Q: What is the target?

A: It is a REP-associated tyrosine transposase from Cypionkella sp., possibly just one domain of the protein.

Q: The target sequence is MEQSPLTSVYFTVALRHAGDDLLVLELPRLRAAMQLTQGELAFVMPAWVVLPDHLHCIWQLPAGDADFTTRWRRIMRRFDVSLPKGPRRLAQIMGGERGIWAQDFLAEPIGSTGAMAQRMADLAQDPARHGLVEDAADWPFSSFARRGDLALA

The starting design, a 91-residue minibinder, is SRKHSPANGPAGIAALDEAIERMAAIVKAGGKTMLKQIRELIEEVIGYAKPENEAELRELLVIIELLLRKQKRQSQDFKDLVAALRKVFRR

In silico complex, binder last:
Amino acid sequence: MEQSPLTSVYFTVALRHAGDDLLVLELPRLRAAMQLTQGELAFVMPAWVVLPDHLHCIWQLPAGDADFTTRWRRIMRRFDVSLPKGPRRLAQIMGGERGIWAQDFLAEPIGSTGAMAQRMADLAQDPARHGLVEDAADWPFSSFARRGDLALA
Amino acid sequence: SRKHSPANGPAGIAALDEAIERMAAIVKAGGKTMLKQIRELIEEVIGYAKPENEAELRELLVIIELLLRKQKRQSQDFKDLVAALRKVFRR
Repeated sequence: MEQSPLTSVYFTVALRHAGDDLLVLELPRLRAAMQLTQGELAFVMPAWVVLPDHLHCIWQLPAGDADFTTRWRRIMRRFDVSLPKGPRRLAQIMGGERGIWAQDFLAEPIGSTGAMAQRMADLAQDPARHGLVEDAADWPFSSFARRGDLALA
Repeated sequence: SRKHSPANGPAGIAALDEAIERMAAIVKAGGKTMLKQIRELIEEVIGYAKPENEAELRELLVIIELLLRKQKRQSQDFKDLVAALRKVFRR
């Protein structure tokens, strides 16, 4: 029999300071944080794009266990503690901030096939929209990449 | 026509170093064709690589280009990326 319906959610998650390159520089650490969290609290990630200072993704969460806030908190903390510890990073930890992440992130449930298609299209074009590449498929840090399809999670 | 040449000789490393200098010049000049020129340069460099290394090289070259855009050529990150790029080329 089919499982309970999945909850699909679109996310935008950003670094606190726009213009940072940290997410692409430390993508392996982000991948590890996501994969470790995924093994504890299930989610499927059919679409993602990582930009230097923010990311977009779509998760499919189990019915009855759609707590994406806990998942993101674990991912963010694991990423933060994995980073090389210079004086600036230590000051952020000592100050009680969420480190390098923006205060809030966007989470929007996806309620229809049409909304899913629109979010997929928006995700796919984001690198070109930001002027990082002329053709979005040439951005390697994306599930939509033509030639660089390493999984994020 | 030129095909996939072994990238692990002195000529391959010299071509890589020259490509990085060309990338820096393209970024410095900027303009409406900058992204097209960067894409063409990356594809040229990838053409010297073994097929199994192409994805990793593309990722490294994109990050190097991003750091050049932000004038971070003297950073440790940039130096580490160039070293990684050379290592992948030698494989």

Where do they meet?

A: The target offers a hydrophobic patch, with Val24 and Leu25 on a helix and Trp139, Pro140 and Phe141 in a loop. Around it lie Asp21, Glu134, Asp138 and Arg147. The binder's third helix covers the patch, flanked by its second and fourth. All structures and outcomes here are computed, and none comes from an experiment.

Q: With that design as the parent sequence, what does Val62Glu do?

A: It is predicted to be severely damaging. Binder Val62 rests against the target's Trp139, Pro140 and Phe141, whereas the variant has no reliable docked position. Burying a carboxylate among these rings probably costs too much lost hydration.

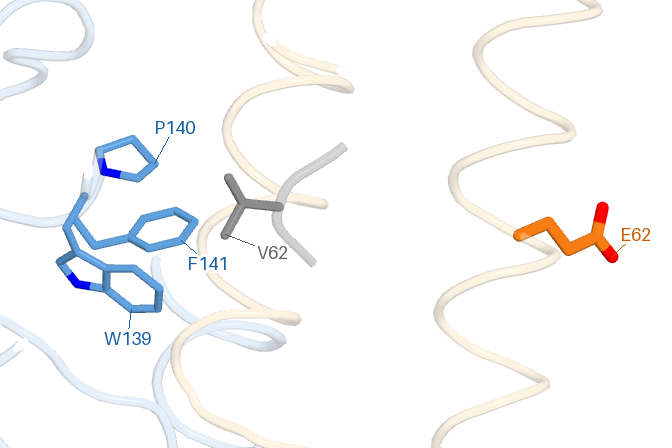
Val62Glu is overlaid on the parent's pose beside target Trp139, Pro140 and Phe141, with the old side chain gray, the new one orange and target residues blue. These views use one predicted model apiece and draw its polar contacts as dashes; the text follows the consensus of the predictions, so the two can differ.

Q: What about Glu59Tyr/Leu81Tyr?

A: The modelled interaction gets weaker. Tyr59 keeps the glutamate's contact with target Phe141 but loses Pro140. On the fourth helix, Tyr81 still touches target Leu25 and adds a hydrogen bond to its backbone. Binder Arg39 gains a salt bridge to Glu134, while Arg58 leaves Arg147. New polar contacts evidently do not guarantee a better design.

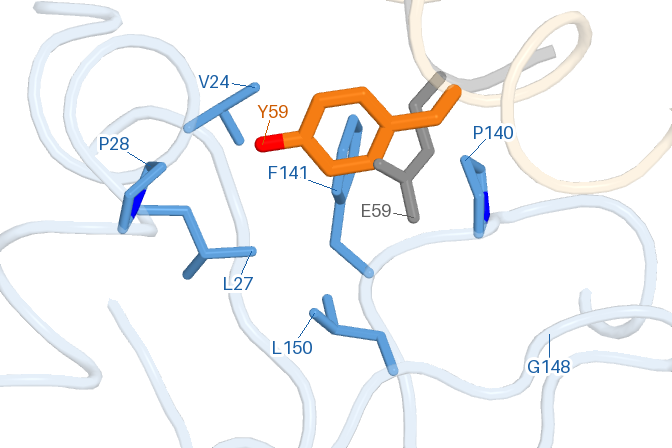
Glu59Tyr is shown with target residues including Pro140, Phe141 and Leu150.

Q: And Glu59Gln/Leu66Ile?

A: This variant is far inferior by the score, and its placement is uncertain. In the parent sequence, these third-helix residues touch target Pro140 and Phe141, and Trp139, respectively. Isoleucine branches closer to the backbone than leucine and might fit poorly, but neither mutation is isolated.

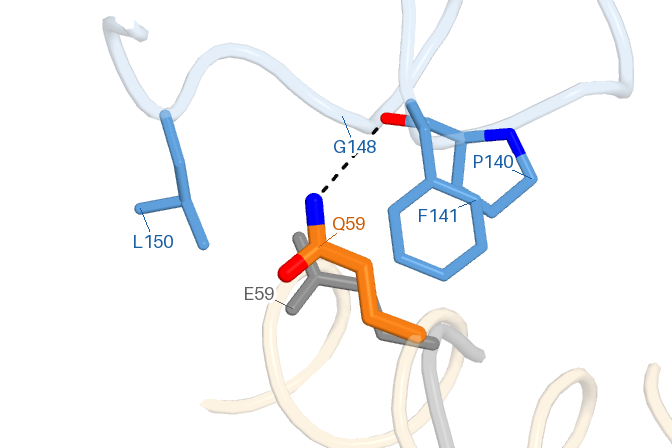
Glu59Gln is shown near target Pro140, Phe141 and Leu150.

Q: How does Val62Ala fare?

A: It is predicted to bind much more weakly, with no dependable pose. Alanine adds no charge, yet probably leaves a gap against target Trp139, Pro140 and Phe141. This position seems to need nonpolar bulk.

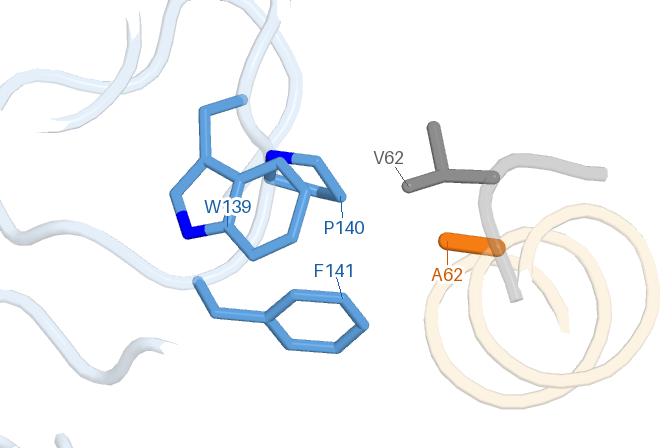
Val62Ala is shown against target Trp139, Pro140 and Phe141.

Q: What happens with Arg39Lys/Gln71Gly?

A: The modelled interaction gets far weaker, and the binder finds no clear position. Arg39, on its second helix, forms a salt bridge with target Asp138, while Gln71, in a loop, has no lasting target contact. Lysine keeps the charge, so these contacts do not readily explain the drop.

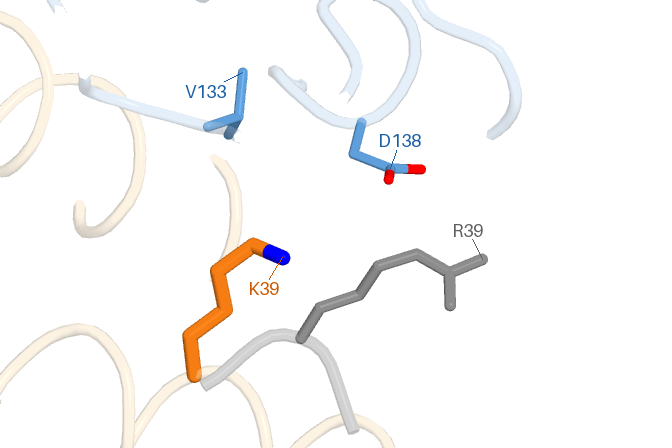
Arg39Lys is overlaid on the parent's pose near target Val133 and Asp138.

Q: What is the effect of Asp77Phe?

A: It is predicted to be highly damaging. Asp77, on the binder's fourth helix, lies against target Leu25. Phenylalanine might seem a natural partner for leucine, but the variant cannot be placed reliably, perhaps because the ring is too large.

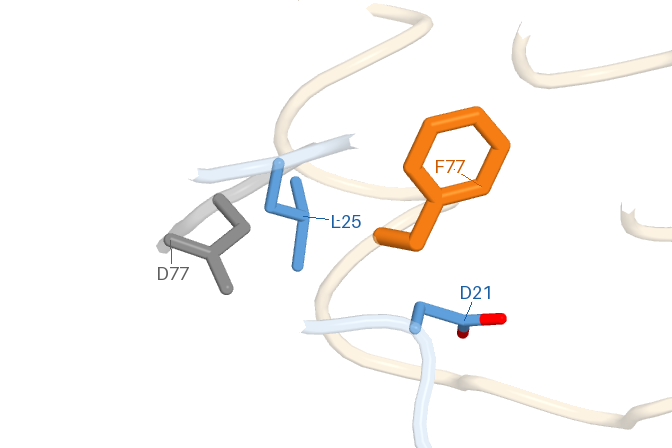
Asp77Phe is overlaid on the parent's pose near target Asp21 and Leu25.

Q: And Arg39Leu/Arg58Tyr?

A: The pair is greatly inferior by the score, with the docking unresolved. Tyr58 removes a positive charge lying against target Arg147, but Leu39 cannot form the salt bridge to Asp138. That loss may outweigh any relief from repulsion.

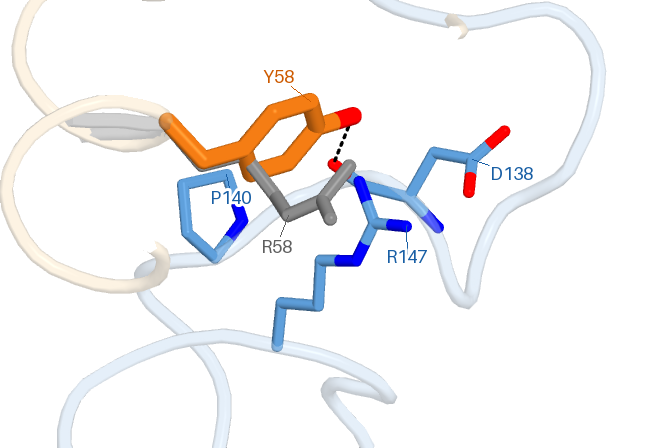
Arg58Tyr is shown with target Asp138, Pro140 and Arg147.

Q: What about Arg39Lys/Lys72Ser?

A: Much weaker binding is predicted, without a trustworthy pose. The original binder residues form salt bridges with target Asp138 and Asp21, respectively. Lysine can still pair with an acid, but serine cannot, so the loop may lose an anchor.

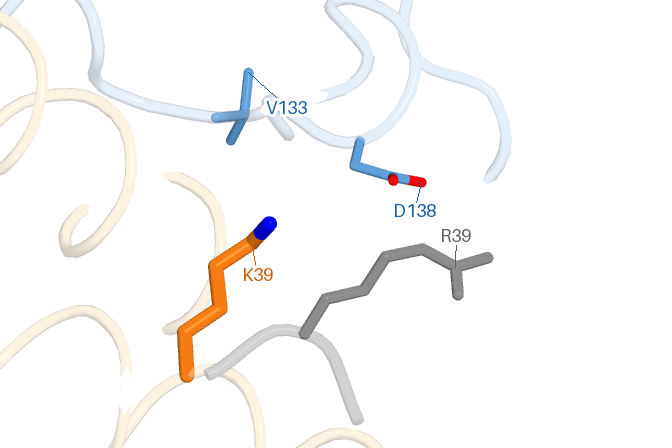
Arg39Lys is superimposed on the parent's pose beside target Val133 and Asp138.

Q: What does Leu85Ala do?

A: It is predicted to be advantageous, and this variant becomes the parent sequence. Neither leucine nor alanine at this fourth-helix position makes steady contact with the target. Any benefit is presumably indirect, perhaps through how the binder's helices settle together.

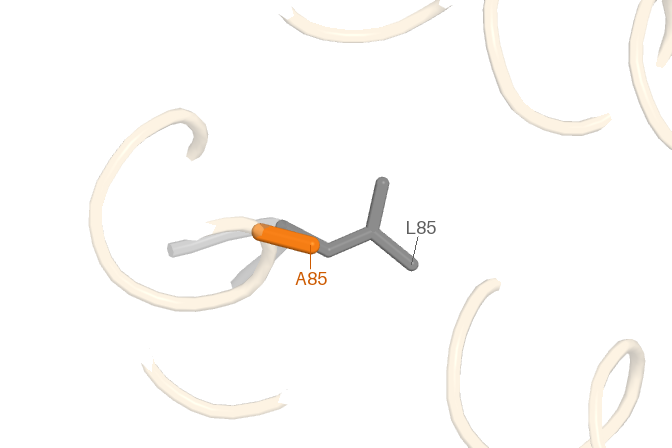
Leu85Ala is shown, with no target residue near enough to draw.

Q: How does Leu66Lys fare?

A: The modelled interaction gets much weaker, and no convincing complex emerges. Binder Leu66 touches target Pro52 in the current parent sequence, and Trp139 in the starting design. A charged amine probably suits neither nonpolar neighbour.

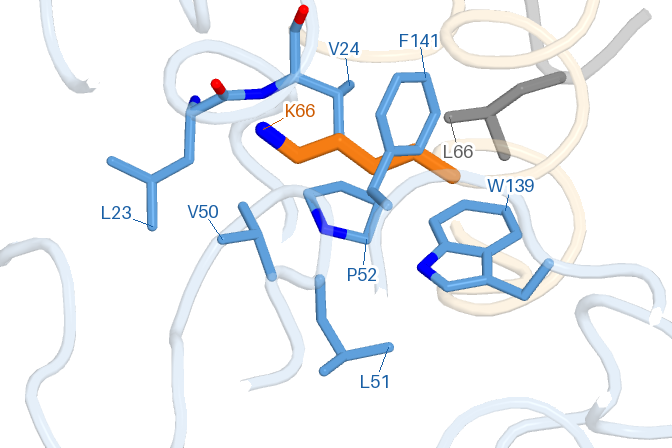
Leu66Lys is overlaid on the parent's pose among target residues including Val24, Pro52 and Trp139.

Q: And Lys36Glu/Leu67Arg?

A: This is predicted to be very damaging, leaving the binder's position in doubt. Lys36, on its second helix, only grazes target Glu134, as Leu67, on its third, does Asp21. Glu36 could repel Glu134, and although Arg67 could in principle pair with Asp21, nothing shows that it does.

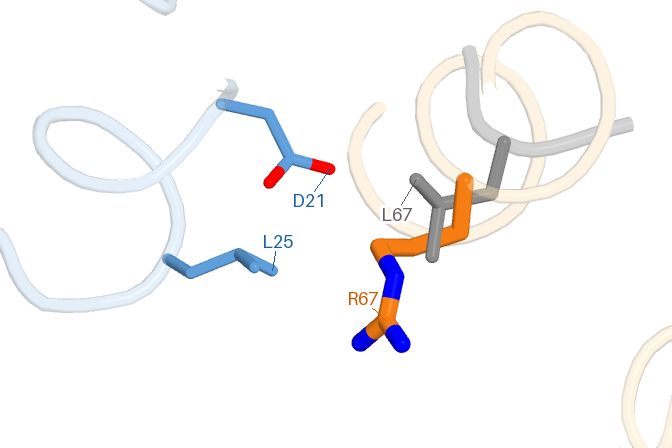
Leu67Arg is shown near target Asp21 and Leu25.

Q: What happens with Glu59Gln/Gln71Gly?

A: The variant is superior by the score, and both mutations join Ala85 in the parent sequence. Gln59 stays against target Pro140 and Phe141 but loses Leu150. Gly71, like the glutamine, has no steady target contact, while binder Leu67 now leans on Asp21. A neutral amide may suit the patch's edge, and glycine may ease the loop's turn. Both appeared in much poorer variants earlier, so context seems to matter.

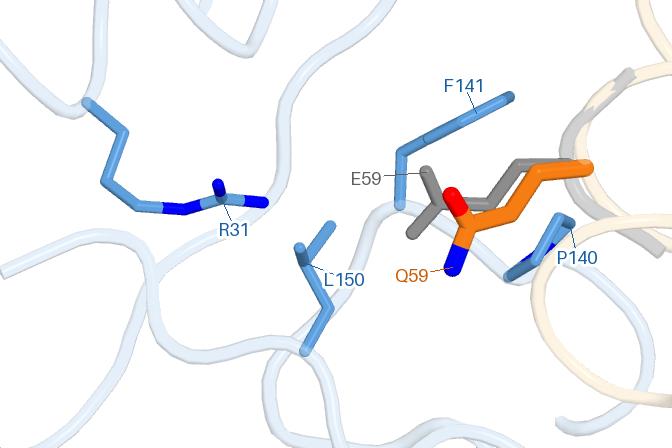
Glu59Gln is shown with target Arg31, Pro140, Phe141 and Leu150.

Q: What about Glu43Asn/Lys72Gln?

A: It is predicted to bind more weakly. Two salt bridges disappear, from binder Glu43 to target Arg147 and from Lys72 to Asp21, and neither amide finds a steady partner. Binder Leu67 also leaves Asp21. New packing of binder Leu35 on Leu132, Arg58 on Pro140 and Val62 on Phe141 apparently fails to compensate.

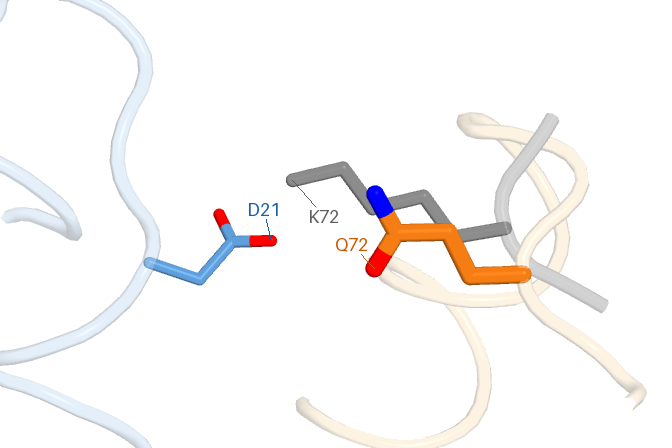
Lys72Gln is shown beside target Asp21.

Q: And Arg39Lys/Gln59Glu?

A: The result is far inferior by the score, with no settled pose. The mutations alter the binder's salt bridge to target Asp138 and return a charge beside Pro140 and Phe141. Earlier designs dock with Glu59, so that charge alone is an incomplete explanation.

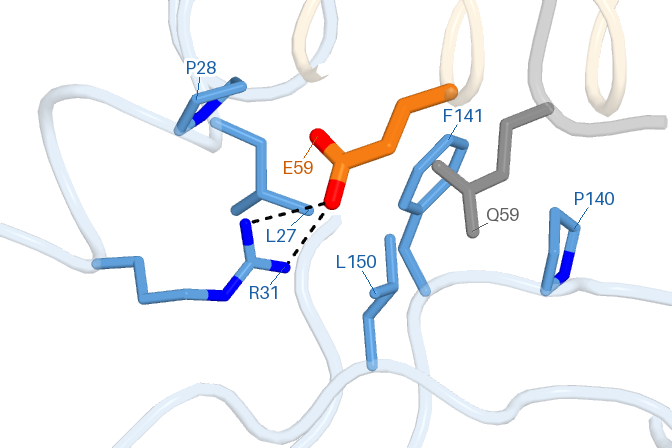
Gln59Glu is shown with target residues including Arg31, Pro140 and Phe141.

Q: What is the effect of Gln59Asp/Val62Lys?

A: The modelled interaction gets far weaker, although the variant still docks. Asp59 keeps target Phe141, loses Pro140 and forms a salt bridge with Arg147. Lys62 adds Phe141 to valine's contacts with Trp139 and Pro140. Binder Arg69 gains a hydrogen bond to the Leu132 backbone, and Leu81 meets Leu25. A charge buried at position 62 plausibly outweighs these gains, consistent with Val62Glu.

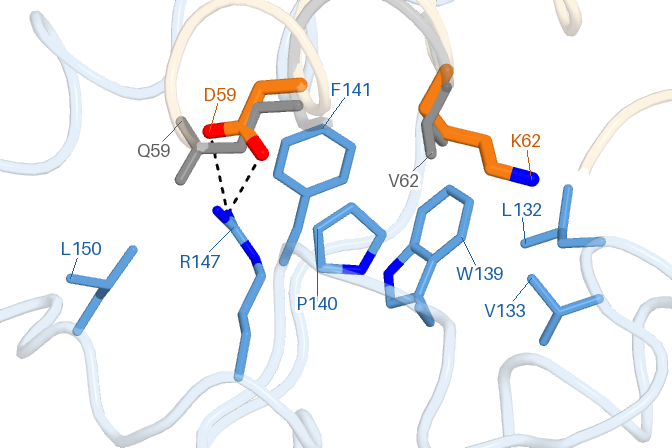
Gln59Asp/Val62Lys is shown with target residues including Trp139, Pro140, Phe141 and Arg147.

Q: How does Arg39Lys/Glu65Phe fare?

A: It is predicted to bind more tightly and becomes the parent sequence. Lys39 preserves the packing and salt bridge with target Asp138, despite lying near the positive Arg146. On the third helix, Phe65 brushes target Leu132, where glutamate had no steady contact. Binder Leu35 gains Leu132, and Val62 gains Phe141. The earlier Lys39 variants all fared poorly, which suggests that Phe65 helps, though it is never tested alone.

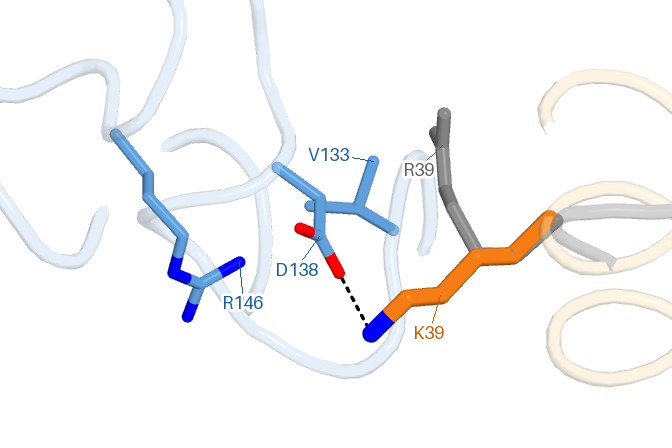
Arg39Lys is shown with target Val133, Asp138 and Arg146.

Q: And Lys36Gln/Leu66Lys?

A: The combination is predicted to be strongly damaging, with no reliable placement. Binder Lys36 makes only glancing contact with target Glu134, whereas Leu66 sits against Trp139. Lys66 is the likelier cause, since it also caused a large drop by itself.

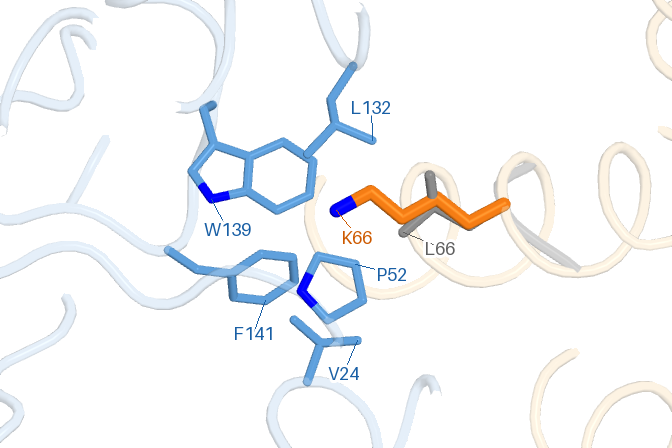
Leu66Lys is overlaid on the parent's pose near target Val24, Pro52, Leu132, Trp139 and Phe141.

Q: What does Arg69Ile do?

A: Binding is predicted to be much weaker, and the pose becomes uncertain. Arg69, on the binder's third helix, hydrogen bonds to the backbone of target Gly131. Isoleucine's side chain cannot do this, so an anchor on that loop is probably lost.

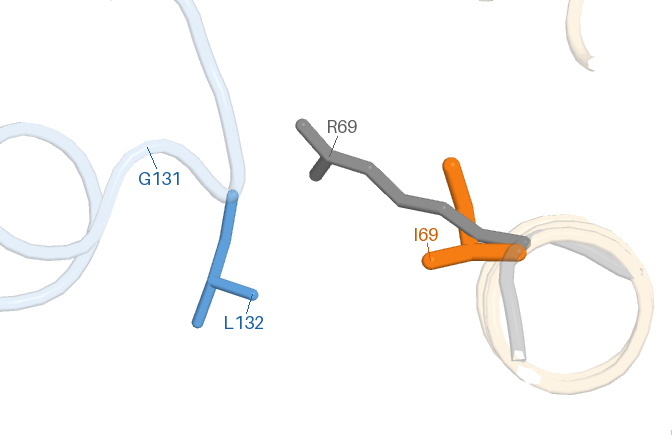
Arg69Ile is overlaid on the parent's pose near target Gly131 and Leu132.

Q: Which design is best overall?

A: The one carrying Arg39Lys/Glu59Gln/Glu65Phe/Gln71Gly/Leu85Ala. It is far superior to the start by the score, and its interface is predicted with confidence.

Its sequence is SRKHSPANGPAGIAALDEAIERMAAIVKAGGKTMLKQIKELIEEVIGYAKPENEAELRQLLVIIFLLLRKGKRQSQDFKDLVAAARKVFRR

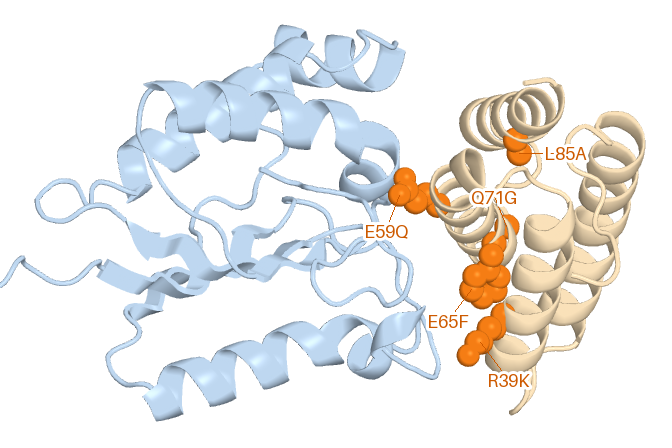
The final complex shows the target in pale blue and the binder in pale orange, with side chains changed from the start as orange spheres.

Q: What does this target want from a binder?

A: The predictions favor a nonpolar centre on the binder's third helix: Val62 against target Trp139, Pro140 and Phe141, Leu66 against Trp139, and Ile63 against Val24, Leu25 and Phe141. At the edges, the best design puts neutral Gln59 beside Pro140 and Phe141, and Leu35 and Phe65 near Leu132, though their separate contributions are unknown.

Around this, they favor positive side chains: binder Lys39 for target Asp138, Lys70 and Lys72 for Asp21, and Arg69 for a hydrogen bond to the Gly131 backbone. Lys70 also reaches the Gly19 backbone, although it and Ile63 are never varied. Away from the target, alanine is preferred to leucine at binder position 85.

The predictions argue against charge at binder positions 62 and 66, shrinking Val62, a large ring at 77, and giving up the surrounding salt bridges or Arg69's hydrogen bond. Extra contacts alone do not make a variant better.